# Shaping a nanobody against a four-helix bundle protein

The target is a four-helix bundle protein from Lentisphaerota, or possibly one domain of it.

Target sequence: MARKFEEIPVWQKARELCRRIYSVTKQKPFCYDRGLVDQITRAAVSVLSNIAEGVERGSTAELLQFLFIAKGSAGEVRAQLYVAEDQNYITNKESEELRNAAQEISYQLSNWIKSLQTPDAPVGPRYNKEKSKSDKIYEENHHFWEEKARKDYEERIKEK

The binder is a nanobody (VHH) of 123 residues, with three variable loops, CDR1 to CDR3, on a supporting framework.

Starting nanobody sequence: QVQLQESGGGLVQPGGSLRLSCAASGDIDSKHPMGWYRQAPGHQRELVAVKINEDITIYTESVKGRFTISRDNARKMVYLQMNSLKPEDTAVYYCNARRRPGLSSNGDKYAYWGQGTQVTVSS

Here is the predicted structure of the unmutated complex.
């Protein structure tokens, strides 16, 4: 079951995106904007790092957690590339090419996430509502069980 | 900079319910994943439930339909409602929060942990 994350295509694409982000952030005047450089390089590293960590963990639930985090980081890179473009740190063509690379990674991560989910899995983010049935059950039961647990504990102590 | 404090653990009969609470303080917001892990004696710590953000929630398979995680961002609270408890749920439960991943000097990278609260399900 141990798959090497280096062999996974979306990880390889994330590594290449990260390399290209570091390349453009070293160019003048981009390299002088330390704030944006720090944000976008951290986001780029986060994509490949979270894919790798998810693969190294032994449960599907943890894999899903890290793949969702990686997908969010790919979105951050894509958003920050617009900022770099607006400041003329990269050309419109460079920005478009890098944003398309980030978007492809996000698409592949979405497909992987979908393949890991089943009809009996918890409902994904797109299906959440104001309160779930479980939230309502929680509200109705919480005080009752807290009071019962307290009373049971107090009765046990008194018998000493 | 981030502190997490669990409460709500205790002893409960099989089939019973408990609600765990986690109060967060410090520099954390609704976009950072928060959730619950548990560790039983002789076992590795395992993910139980996590809210990645307001829209995305993940549960481990063994608790689906029985446990519900919720989050109150205004109060920086995360809750775990545990229903239909089984002896197998007996563990120390830890609140967890994650900040931006990347380079990390600990085993869980940018992860913050509470001290844990014991949940015991016993007849």
């Amino acid at each position: 079951m141990a798959r090497k994350f280096e062999e996974i295509p979306v990880w390889q694409k994330a590594r290449e995106l990260c390399r290209r982000i570091y390349s453009v952030t070293k160019q003048k005047p981009f390299c002088y904007d330390r704030g944006l450089v720090d944000q976008i390089t951290r986001a780029a590293v986060s994509v490949l790092s979270n894919i790798a960590e998810g693969v190294e963990r032994g449960s599907t639930a943890e894999l899903l957690q890290f793949l969702f985090i990686a997908k969010g980081s790919a979105g951050e890179v894509r958003a920050q590339l617009y900022v770099a473009e607006d400041q003329n740190y990269i050309t419109n063509k460079e920005s478009e090419e890098l944003r398309n690379a980030a978007q492809e990674i996000s698409y592949q991560l979405s497909n992987w996430i979908k393949s890991l989910q089943t009809p009996d899995a918890p409902v994904g983010p797109r299906y959440n509502k104001e309160k779930s049935k479980s939230d309502k059950i929680y509200e109705e039961n919480h005080h009752f069980w807290e009071e019962k647990a307290r009373k049971d504990y107090e009765e046990r102590i008194k018998e000493k | 900079q981030v502190q997490l404090q669990e409460s709500g653990g205790g002893l409960v009969q099989p089939g019973g319910s408990l609600r765990l609470s986690c109060a967060a303080s410090g520099d954390i917001d609704s976009k950072h994943p928060m959730g619950w892990y548990r560790q039983a004696p002789g076992h590795q710590r395992e993910l139980v439930a996590v809210k990645i953000n307001e829209d995305i929630t993940i549960y481990t398979e063994s608790v689906k339909g029985r446990f519900t995680i919720s989050r109150d961002n205004a109060r920086k609270m995360v809750y775990l409602q545990m229903n239909s408890l089984k002896p197998e749920d007996t563990a120390v439960y830890y609140c967890n929060a994650r900040r931006r991943p990347g380079l990390s000097s600990n085993g869980d990278k940018y992860a913050y942990w509470g001290q844990g609260t014991q949940v015991t399900v016993s007849s």

The site is almost entirely helical. It includes a largely polar stretch from Gln39 to Glu53, the loop residue Arg57, and a stretch from Ala61 to Glu76 that carries the hydrophobic Leu64, Phe66, Phe68 and Ile69. Both chains are numbered sequentially, without an antibody scheme. All structures and outcomes here are computational predictions, and none has been checked by experiment.

## 1. Y59F/R100Q

The nanobody's Tyr59, in CDR2, grazes target Ala61, while Arg100, in CDR3, forms a salt bridge with target Glu76. With both replaced, the modelled interaction is about as strong as before, so the starting design stays.

The pose shifts, and Phe59 still grazes Ala61. Gln100 hydrogen-bonds to Glu76 and rests against target Ser46, which may make up for the lost charge pair.

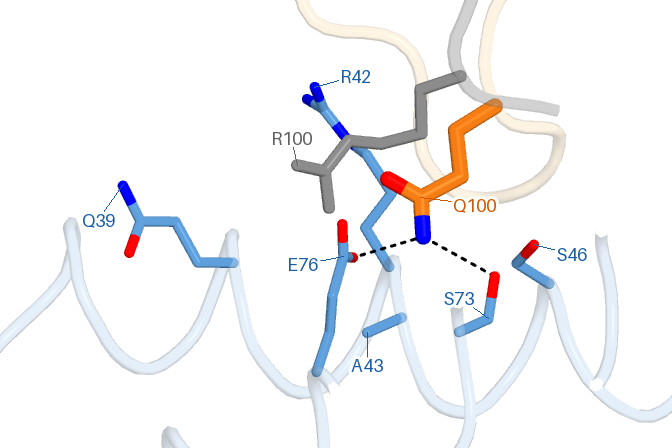
R100Q, with the old side chain in gray, the new one in orange, and target residues including Ser46 and Glu76 in blue. Only one of the repeated predictions is pictured each time, with dashes for its possible hydrogen bonds; the description keeps to bonds found in a majority of the models.

## 2. I52E/G107N

Ile52 in CDR2 lies against target Gln65 and Phe68, whereas Gly107 in CDR3 has no lasting contact. The variant is expected to be a much weaker binder and is dropped.

No reliable binding pose emerges. A carboxylate beside an aromatic ring is a plausible cause, although this pair alone cannot exclude an effect of losing a flexible glycine.

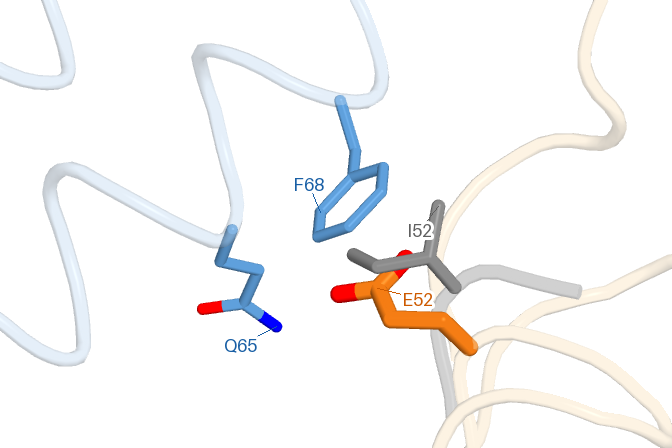
I52E beside target Gln65 and Phe68.

## 3. V50L/G102D

Val50 in CDR2 rests on target Gln65, and Gly102 in CDR3 has no steady partner. Together the substitutions bring a large predicted loss, and neither is kept.

The nanobody cannot be placed with confidence. Leucine may fit poorly in valine's space, or aspartate may disturb CDR3, but the two effects cannot be separated.

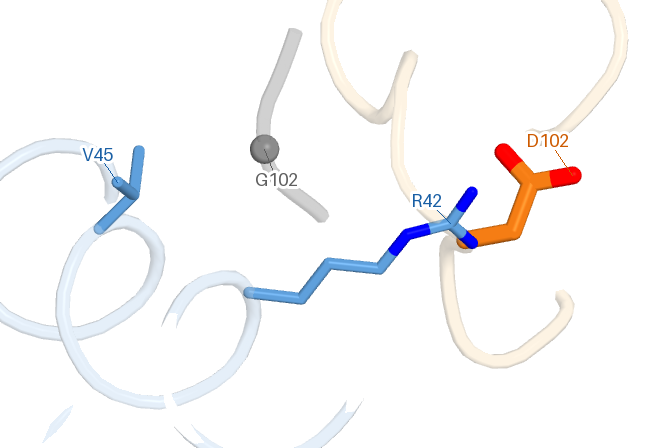
G102D near target Arg42 and Val45, with the variant overlaid on the earlier pose.

## 4. I52E

Here the nanobody's Ile52, which contacts target Gln65 and Phe68, changes alone. The variant underperforms the starting design by a wide margin in silico and is discarded.

Again there is no dependable pose, so I52E is enough to cause such a loss without G107N. Glutamate probably removes nonpolar packing and puts a charge where shedding water is costly.

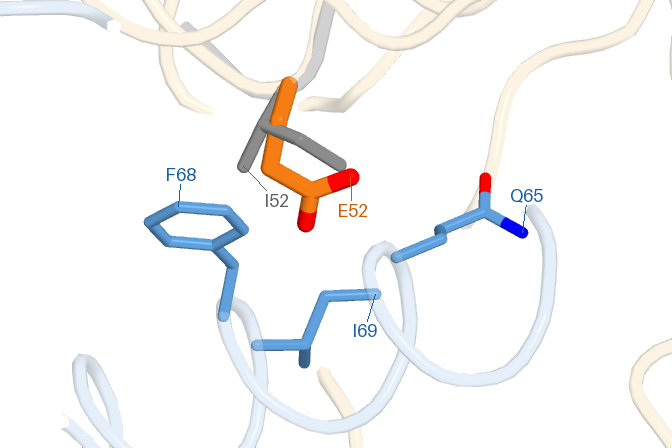
I52E overlaid on the earlier pose, with target Gln65, Phe68 and Ile69.

## 5. K109L

Lys109 in CDR3 only brushes target Ser49 and Glu53. Leucine is predicted to be harmless but no improvement, and it is not adopted.

In a shifted pose, Leu109 reaches target Ile69, while the nanobody's Ile52 loses contact with target Phe68. One hydrophobic contact seems to be traded for another.

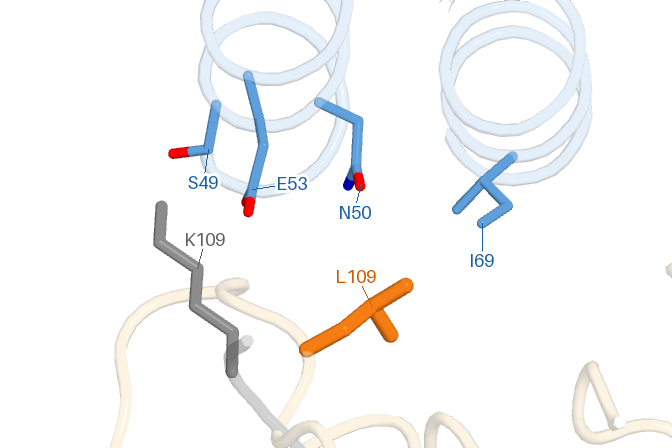
K109L with target Ser49, Glu53 and Ile69.

## 6. E54L/R98M

Glu54 in CDR2 makes no stable contact. Arg98 in CDR3 leans on target Phe66, close to the positive charge of target Arg57. The modelled interaction gets far weaker, and the starting design stands.

No trustworthy pose remains. Removing a like charge looks attractive, but arginine's fit against Phe66 may matter more than the repulsion. E54L could also contribute.

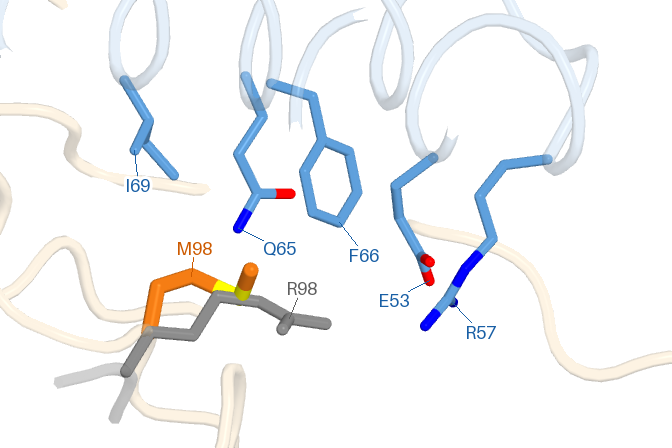
R98M among target Glu53, Arg57 and Phe66.

## 7. P101R

Pro101 in CDR3 sits against target Ile69. Arginine leaves predicted binding essentially unchanged and is not carried forward.

The pose moves, and Arg101 only skims target Ser46 and Asn50. Proline thus appears replaceable, though arginine finds no firm partner.

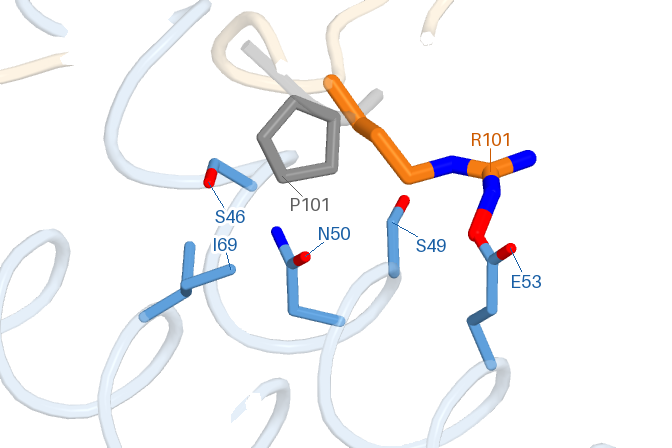
P101R with target Ser46, Asn50 and Ile69.

## 8. P101Y/Y110K

Both positions are in CDR3, where Pro101 contacts target Ile69 and Tyr110 has no consistent partner. This variant outperforms the starting design in silico and becomes the best design so far.

With a shift in pose, Tyr101 lies across target Ile69, Gly72 and Glu76, and Lys110 forms a salt bridge with target Glu53. Glycine leaves room on a helix surface that a ring can plausibly cover. Either this packing or the new charge pair, or both, may explain the gain.

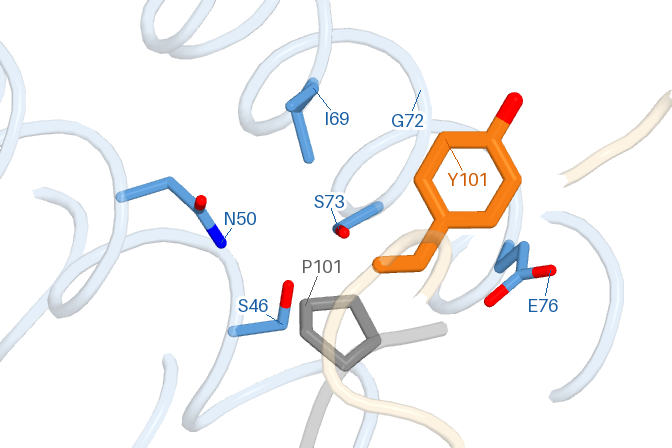
P101Y with target Ile69, Gly72 and Glu76.

## 9. I56L

Ile56 in CDR2 touches target Phe68. Its isomer leucine is predicted to be very harmful, so isoleucine stays.

No convincing pose is found, and the contacts do not explain so large an effect. Branching at the beta carbon, which leucine lacks, may help support the local shape of CDR2.

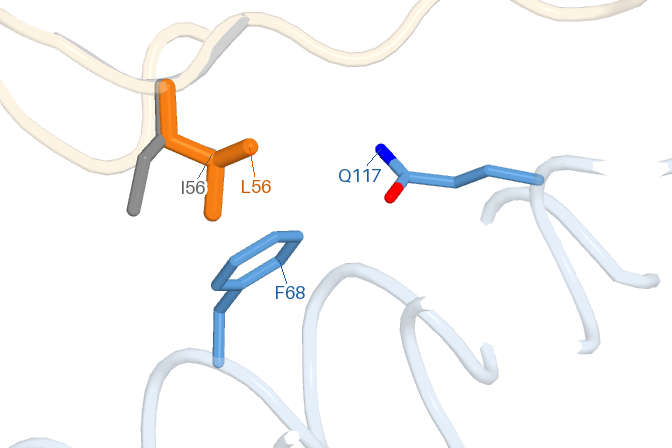
I56L overlaid on the earlier pose, near target Phe68 and Gln117.

## 10. V50G/G102R

In the best design so far, the nanobody's Val50 contacts target Gln65, and its Gly102 lightly touches target Ser46. The variant is expected to bind far more weakly and is set aside.

Its placement on the target is uncertain. Glycine may leave a gap over Gln65, or arginine may crowd CDR3. As in variant 3, both positions change together, so neither can be singled out.

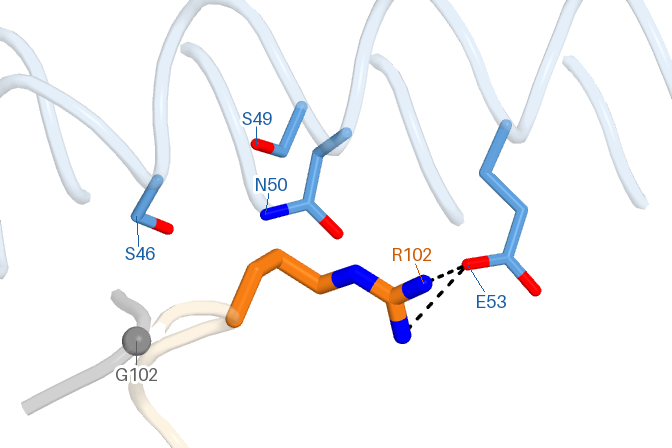
G102R with target Ser46, Ser49, Asn50 and Glu53.

## 11. R98T

The nanobody's Arg98, still against target Phe66 and near target Arg57, now changes alone. The result is a large predicted loss, and arginine is retained.

There is no reliable pose to inspect. Threonine here and methionine in variant 6 both lack the guanidinium group, which suggests that its reach or its chemistry beside an aromatic ring outweighs the nearby like charge.

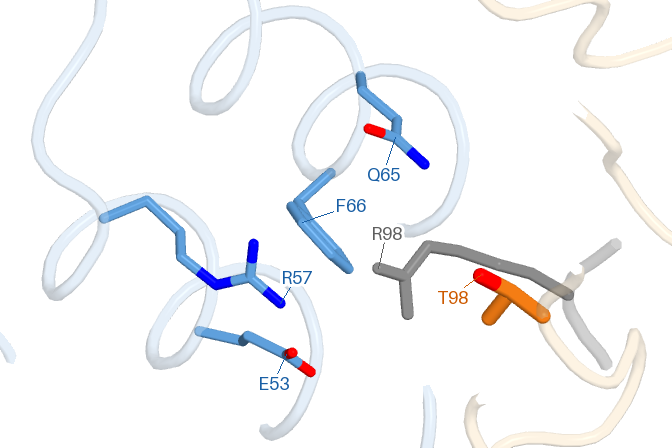
R98T with target Arg57, Gln65 and Phe66.

## 12. P33S

Pro33 in CDR1 rests on target Ile69. With serine the modelled interaction gets weaker, so proline stays.

Ser33 makes only glancing contact with target Gln65. The pose shifts, and the nanobody's Ser104 loses a hydrogen bond to target Arg42. Proline probably supplies nonpolar surface and rigidity that serine cannot.

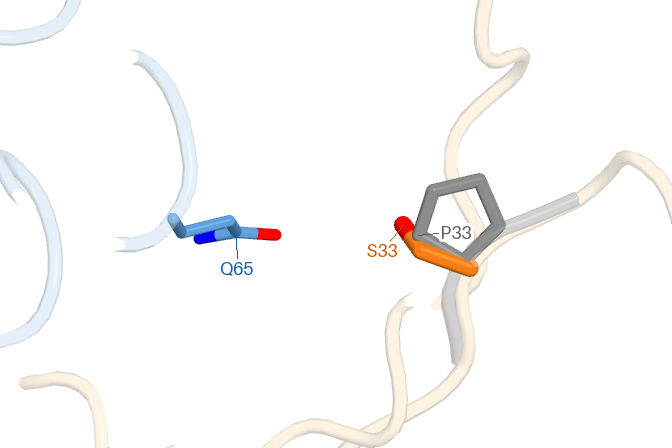
P33S near target Gln65, with the old binder overlaid on the new pose.

## 13. Y59F/G102S

The nanobody's Tyr59 and Gly102 make marginal contact with target Ala61 and Ser46, respectively. The pair of substitutions is predicted to be helpful, and both join the best design so far.

Phe59 still only brushes Ala61. Ser102 nestles against Ser46, makes a backbone hydrogen bond with it, and also hydrogen-bonds to target Asn50. As the pose adjusts, the nanobody's Tyr101 gains packing against target Arg42 and Ala43 and a hydrogen bond to Glu76, while its Ser104 loses the bond to Arg42. These contacts suggest that a small hydroxyl side chain suits this polar surface, but no variant tests G102S alone.

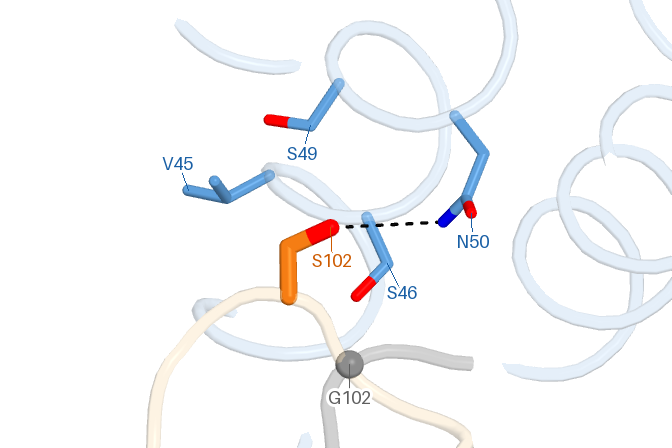
G102S with target Val45, Ser46, Ser49 and Asn50.

## 14. I56V/I58T

In CDR2, Ile56 contacts target Phe68, and Ile58 spans target Ala61, Leu64, Gln65 and Phe68. The variant underperforms the best design so far in silico and is not kept.

Val56 still reaches Phe68, but Thr58 retains that contact only. Target Glu53 also switches its salt bridge from the nanobody's Lys110 to Arg98. A polar hydroxyl may suit the patch around Leu64 poorly, though I56V could share responsibility.

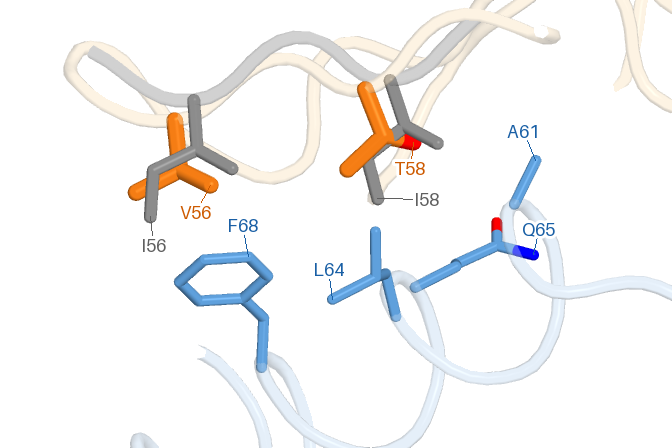
I56V/I58T facing target Ala61, Leu64, Gln65 and Phe68.

## 15. I58V

The nanobody's Ile58, lying on target Ala61, Leu64, Gln65 and Phe68, is shortened by one carbon. This variant is expected to be a stronger binder, and the substitution is kept.

Val58 gives up Gln65 but holds the other contacts, and the nanobody's Tyr101 gains a hydrogen bond to target Gln39. Valine resembles threonine in shape, so the contrast with variant 14 hints that nonpolar character matters here. Its advantage over isoleucine is less clear, but a smaller side chain may let the interface settle more comfortably.

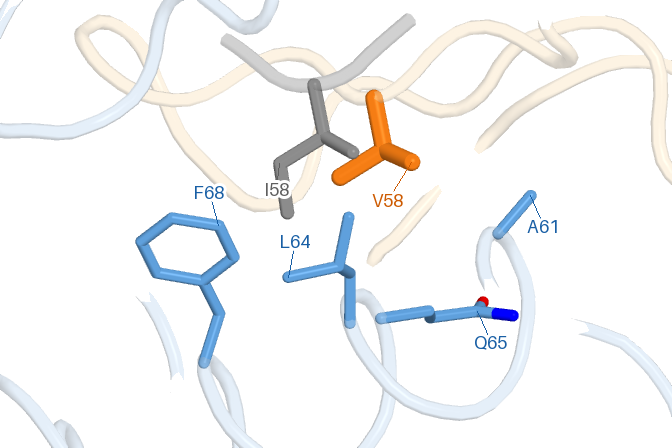
I58V facing target Ala61, Leu64, Gln65 and Phe68.

## What this target wants from a binder

The best design overall is variant 15, which carries I58V/Y59F/P101Y/G102S/Y110K. It far outperforms the starting design in silico, although its interface is predicted with only moderate confidence.

Final nanobody sequence: QVQLQESGGGLVQPGGSLRLSCAASGDIDSKHPMGWYRQAPGHQRELVAVKINEDITVFTESVKGRFTISRDNARKMVYLQMNSLKPEDTAVYYCNARRRYSLSSNGDKKAYWGQGTQVTVSS

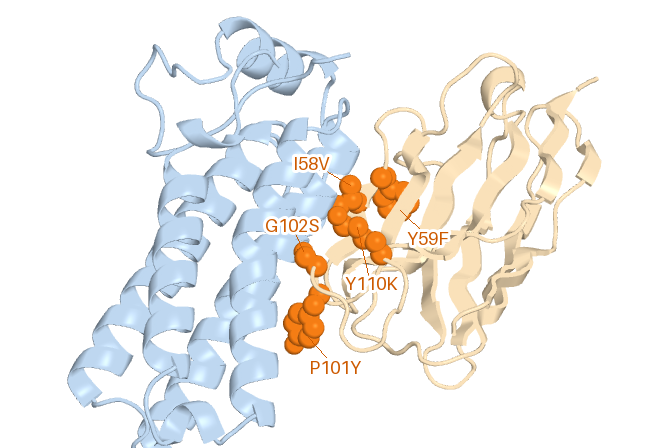
The final complex, with the target in pale blue, the nanobody in pale orange, and side chains that differ from the start as orange spheres.

The predictions favor closely fitted nonpolar side chains over the target's Ala61 to Ile69 stretch, supplied by the nanobody's Pro33, Val50, Ile52, Ile56 and Val58. Its framework adds Leu47 packing and Tyr37 hydrogen bonds to target Glu62 and Gln65, though neither position is varied.

In CDR3, they favor arginine at 98 against target Phe66. They also favor tyrosine at 101 for packing and hydrogen bonding, serine at 102 facing target Ser46 and Asn50, and lysine at 110 opposite target Glu53, although each of these arrives with a second substitution. The nanobody's Leu103 lies on target Arg42 and Val45, and its Arg100 pairs with target Glu76, a role in which glutamine appears tolerable.

The predictions argue against glutamate at nanobody position 52, leucine at 56, threonine at 98 and serine at 33. Less directly, the paired substitutions caution against resizing Val50, placing a charge at 102 or making position 58 polar.